# Reshaping a minibinder against 291_t:CDS:1

The binder covered a helical surface on 291_t:CDS:1, a protein from the fungal family Gigasporaceae. One stretch of this surface offered alanine, valine and leucine side chains bordered by acidic residues, while a second was richer in long polar and charged side chains.

Target sequence: MSSKNNDGFAIIQENPCPSQNSLQKEIDALFAVVYDLLKTLPIDLKLSVEEILAPREQNTEKQPRPQNRFILYRKAYIAHAKEEDPDRTRSMSIDEISKEAAQNWETLPRQAKQFFTILAEIADKRHKQLYPDYIYRPQKKETNEEFGEYIDYSECS

Starting minibinder, 86 residues: RRRRRRRRRFYRAAAERAEEFLREAERESGGGISLETIASAAERFYREFKSEIDEDEAEDLIVFALKSGNVLLAVFFAYFLLLLSQ

The binder's helix 4 lay across target A29, L30, V33 and L37, and its helix 3 met target R110, Q114 and E121. Every structure and outcome described here was predicted by computation, and none was measured. All substitutions were made in the binder, each trial starting from the best design so far, called the working design.

## Trial 1: E59→F + Y79→N + L82→M

Relative to the starting design, E59→F + Y79→N + L82→M made a far poorer predicted binder. Binder E59 had formed a salt bridge with target R110, Y79 had touched target V33 and hydrogen-bonded to target D36, and L82 had rested on target L37. The variant could not be placed reliably on the target, and no single substitution could be blamed.

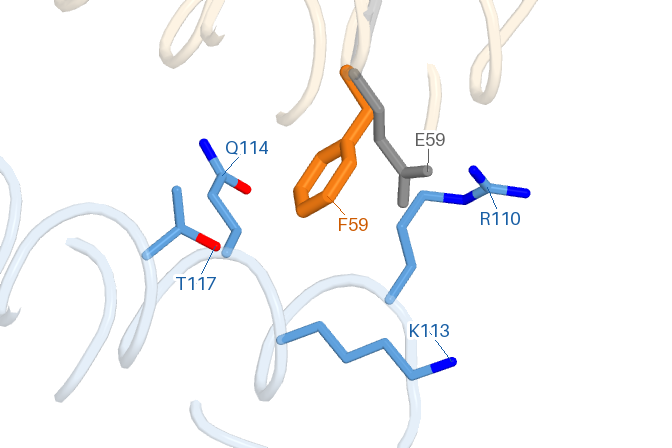
E59→F is laid onto the earlier pose, with the old side chain gray, the new one orange, and target R110, K113, Q114 and T117 blue. Here and below, any dashes link polar atoms that lie close in one sampled model; only those that persist from model to model count as bonds in the text.

## Trial 2: G32→E

Predicted binding by the G32→E variant trailed that of the working design. Neither residue at this binder loop position made a steady target contact, although the binder shifted. The contacts did not explain the loss, and glycine stayed.

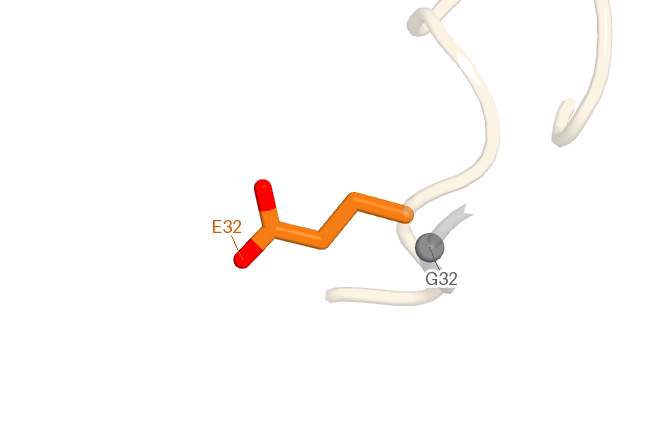
G32→E is shown with no target residue near enough to draw.

## Trial 3: L35→P + K67→H + V71→F

Modelled with the target, the L35→P + K67→H + V71→F variant seemed a much weaker binder. Binder L35 in helix 2 had leaned on target A32, V71 in helix 4 had met target E26 and L30, and K67 had lacked a steady partner. No dependable complex emerged, and the set was dropped. Proline may have distorted its helix, or phenylalanine may have crowded its site.

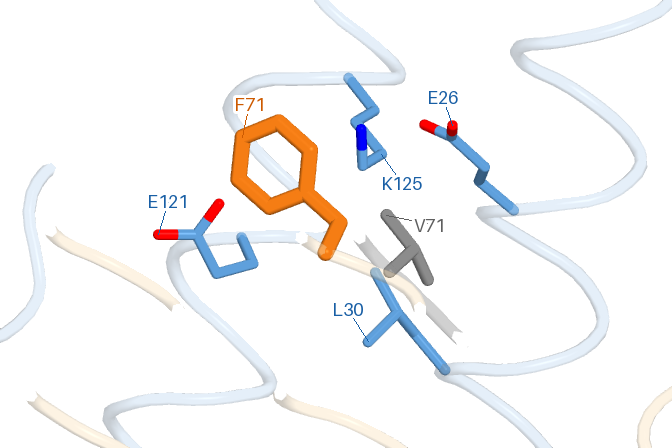
V71→F is shown beside target E26, L30, E121 and K125.

## Trial 4: E55→R + D56→E

E55→R + D56→E rendered the binder far less sticky toward the target in the prediction. Both original helix 3 residues had formed salt bridges with target R110, whereas the variant's placement was uncertain. Putting arginine next to arginine plausibly replaced attraction with repulsion, though the longer acid at position 56 may also have mattered. Neither was kept.

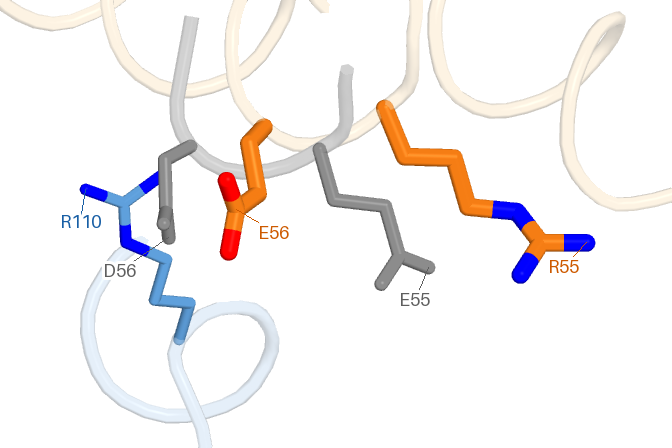
E55→R + D56→E is shown with target R110.

## Trial 5: I62→T

After I62→T, the computed affinity was much higher. Isoleucine in binder helix 3 had simply pressed against target Q114; threonine preserved that contact and added a hydrogen bond to it. A small side chain bearing a hydroxyl probably suited the polar glutamine better than a pure hydrocarbon did. T62 entered the working design.

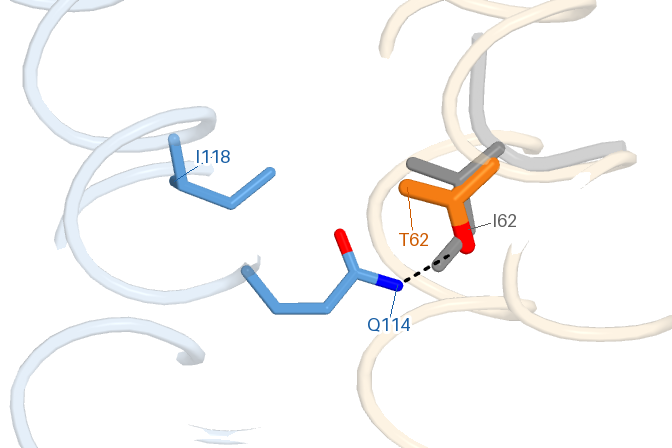
I62→T is shown with target Q114 and I118.

## Trial 6: Y79→Q

For Y79→Q, predicted binding was much lower. In the working design, this helix 4 tyrosine lay against target V33 and D36, hydrogen-bonding to D36 and to the backbone of target A32. With glutamine, no reliable binding arrangement was found. Glutamine can also form hydrogen bonds, so the ring's broad surface and rigid reach probably mattered. Tyrosine stayed.

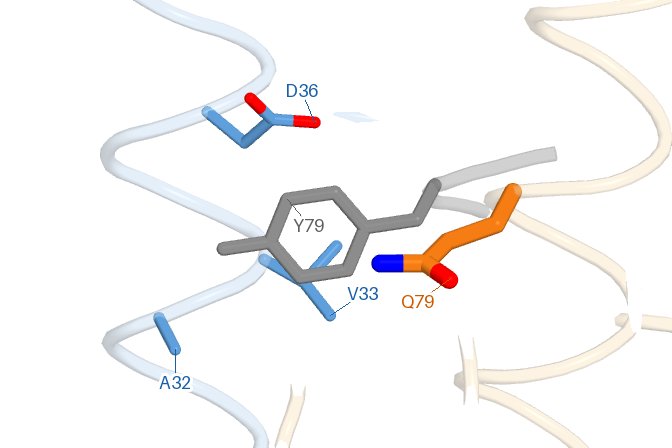
Y79→Q is shown with target A32, V33 and D36.

## Trial 7: E59→N + L66→F

Compared with the working design, E59→N + L66→F gave a far poorer predicted binder. In binder helix 3, E59 had paired with target R110 and L66 had touched target E121. Lost charge, added bulk or both could have left the variant without a well-defined position, and it was discarded.

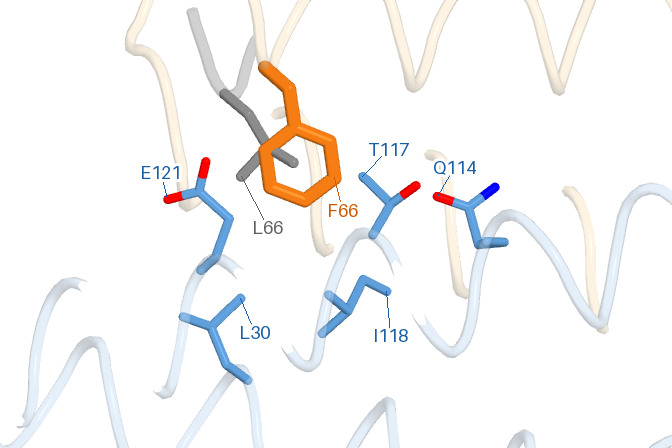
L66→F is shown among target L30, Q114, T117, I118 and E121.

## Trial 8: A58→L + Y79→Q + L82→T

Modelled binding by the A58→L + Y79→Q + L82→T variant fell far behind that of the working design. Binder A58 had only grazed target Q114, while L82 had contacted target D36 and L37. The rejected variant yielded no trustworthy complex. Y79→Q had already done such damage alone, so little could be learned about its companions.

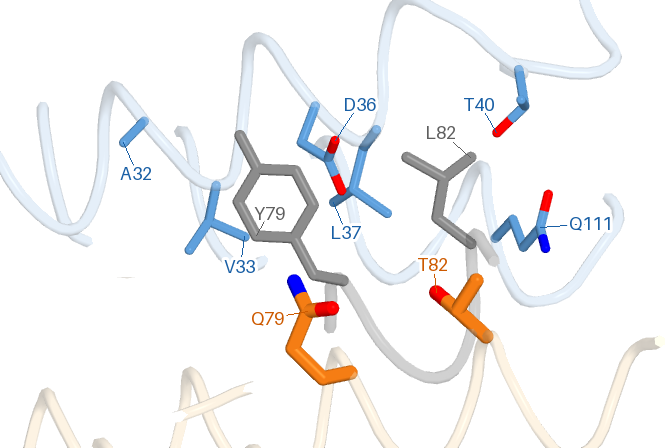
Y79→Q + L82→T is shown with target A32, V33, D36, L37, T40 and Q111.

## Trial 9: E59→W + Y79→L + L81→H

The E59→W + Y79→L + L81→H variant appeared much weaker when modelled with the target. It removed the acid facing target R110 and the hydroxyl bonded to target D36, and replaced binder L81, which had rested against target R110 and Q114. Its placement was too uncertain to reveal new contacts, and none of the three was kept.

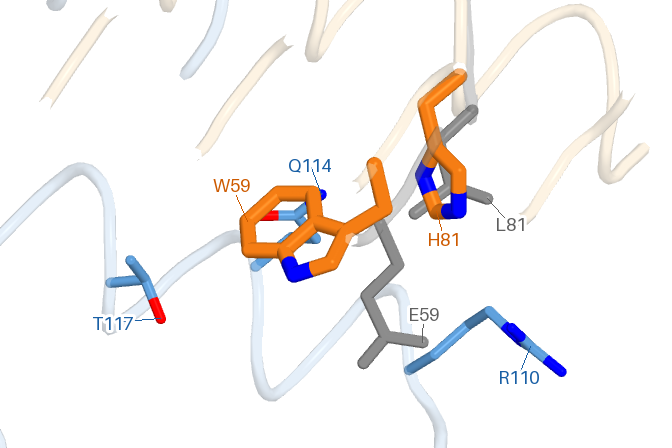
E59→W + L81→H is laid onto the earlier pose beside target R110, Q114 and T117.

## Trial 10: V71→T + L81→F

V71→T + L81→F made the binder stickier toward the target, as computed. Binder T71 retained valine's contacts with target E26 and L30 and gained a hydrogen bond to target K125. Further along helix 4, F81 kept leucine's contacts with target R110 and Q114 while also reaching target L37 and Q111.

The binder shifted, losing the packing of its E55 against target R110 and the hydrogen bond from its S85 to target Q111. The new hydroxyl, the broader ring or both apparently outweighed these losses, and both substitutions were carried forward.

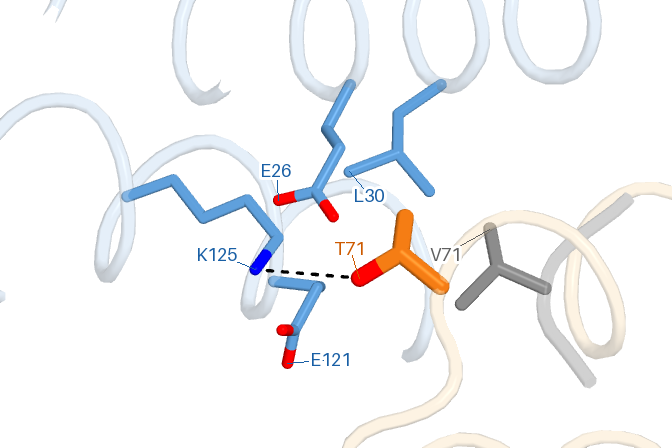
V71→T is shown with target E26, L30, E121 and K125.

## Trial 11: E19→L + L82→G

After E19→L + L82→G, the expected affinity was lower. Binder position 19, in helix 1, had no steady target contact either way, while glycine gave up L82's contacts with target D36 and L37. The binder moved, bringing its V63 and K67 against target Y153. This apparently did not offset the missing leucine or glycine's tendency to loosen helices, and the pair was dropped.

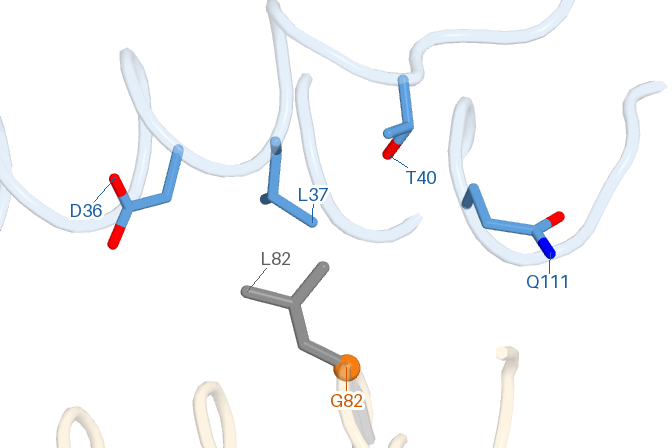
L82→G is shown with target D36, L37, T40 and Q111.

## Trial 12: Y11→M + E19→Q + E59→M

For Y11→M + E19→Q + E59→M, predicted binding held about steady. Binder M11 gained a contact with target E155, and Q19 found no lasting partner. Binder M59 traded a salt bridge for packing against target R110 and Q114, while binder E55 regained its packing and salt bridge with R110. These exchanges may have balanced out, and the working design was unchanged.

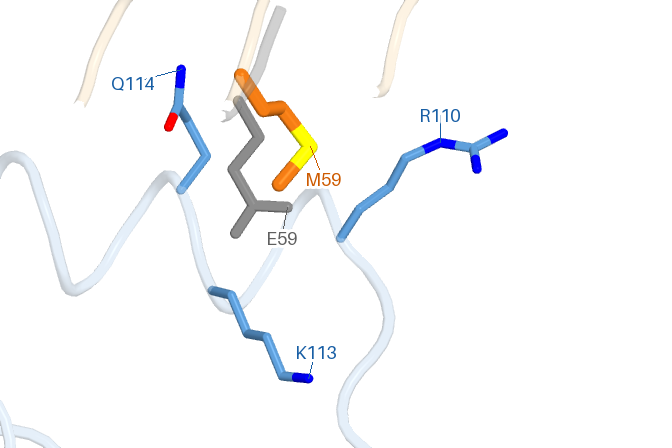
E59→M is shown with target R110, K113 and Q114.

## Trial 13: G32→E + D56→Q + V63→I

Relative to the working design, G32→E + D56→Q + V63→I produced a better predicted binder. Binder Q56 stayed against target R110, with a hydrogen bond replacing aspartate's salt bridge. Binder I63 brushed target R69 as well as T117, which valine had already grazed, and binder E32 had no steady contact.

All three were kept. Since G32→E alone had hurt an earlier design, the helix 3 substitutions were the likelier source of the gain, but the contacts did not settle this.

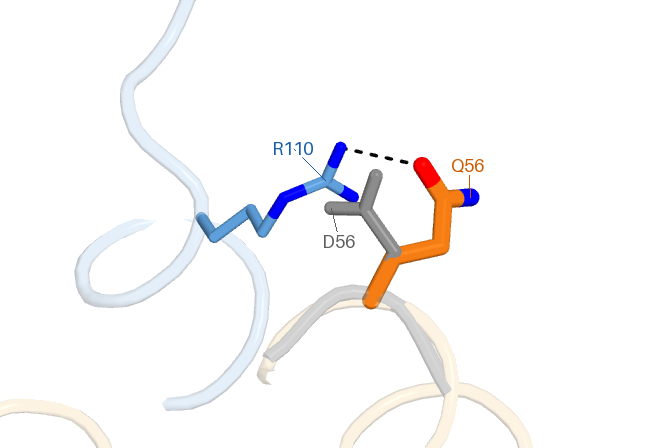
D56→Q is shown with target R110.

## Trial 14: Y79→M + F81→N

Computed binding by the Y79→M + F81→N variant lagged far behind that of the working design. Binder M79 still touched target V33 but lost D36, and binder N81 exchanged the ring's broad packing for a hydrogen bond to target Q114. The binder shifted, its T62 losing target Q114 and its L82 losing target D36. The new hydrogen bond seemed a poor trade for the aromatic side chains, which were retained.

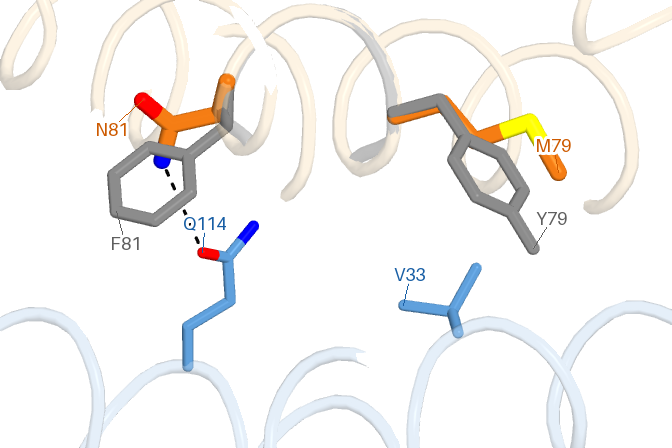
Y79→M + F81→N is shown with target V33 and Q114, the old binder laid onto the new pose.

## Trial 15: L82→F

In the modelled complex, the L82→F variant seemed a much weaker binder. Phenylalanine met target D36 and L37 as leucine had, so the contacts alone did not explain the drop. The binder did move, suggesting that the rigid ring fitted only at some cost elsewhere. Leucine stayed.

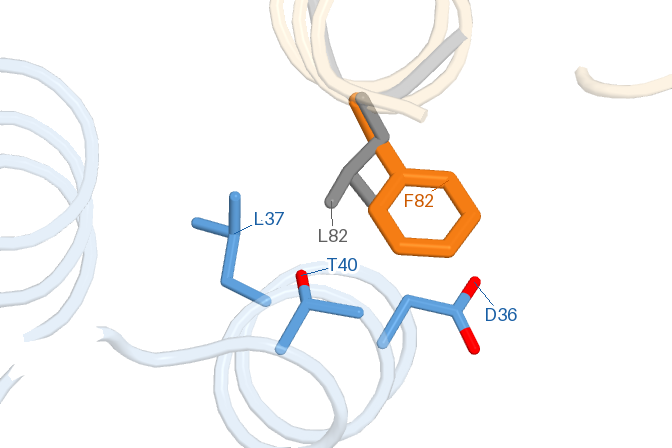
L82→F is shown with target D36, L37 and T40, the old binder laid onto the new pose.

## The final design

The best design came from trial 13 and carried G32→E + D56→Q + I62→T + V63→I + V71→T + L81→F. It was predicted to bind far better than the starting design, with a confidently modelled interface.

Final sequence: RRRRRRRRRFYRAAAERAEEFLREAERESGGEISLETIASAAERFYREFKSEIDEQEAEDLTIFALKSGNTLLAVFFAYFFLLLSQ

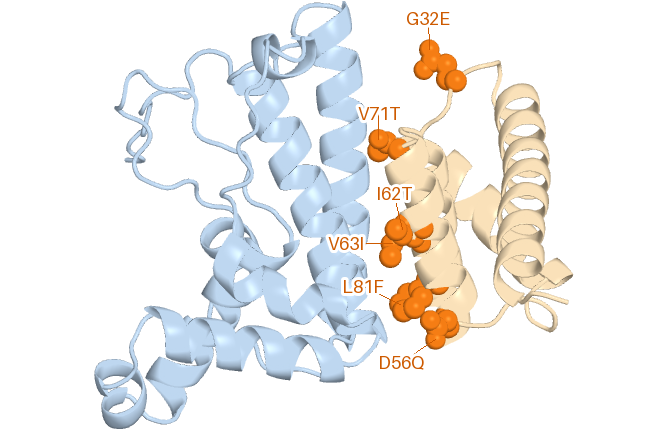
The final complex shows the target in pale blue and the binder in pale orange, with side chains that differ from the start as orange spheres.

## What this target wants from a binder

The predictions favored a hydrophobic core, with binder L35, V75, A78 and L82 covering the patch formed by target A29, L30, A32, V33 and L37. Binder position 79 favored tyrosine, combining packing on target V33 with a hydrogen bond to target D36, and position 82 favored leucine.

Around this core, the predictions favored small hydroxyl-bearing side chains facing polar partners, most clearly binder T62 against target Q114. Binder T71, bonded to target K125, and F81, spanning both target stretches, were supported only as a pair. Target R110 was best served by acidic and polar neighbors, finally binder E59 and Q56, although individual salt bridges could be traded.

The clearest things to avoid were glutamine at binder position 79 and phenylalanine at 82. Combined substitutions also argued, less directly, against other replacements for Y79, shrinking L82, polar residues at 81, proline in helix 2, and positive charge facing target R110.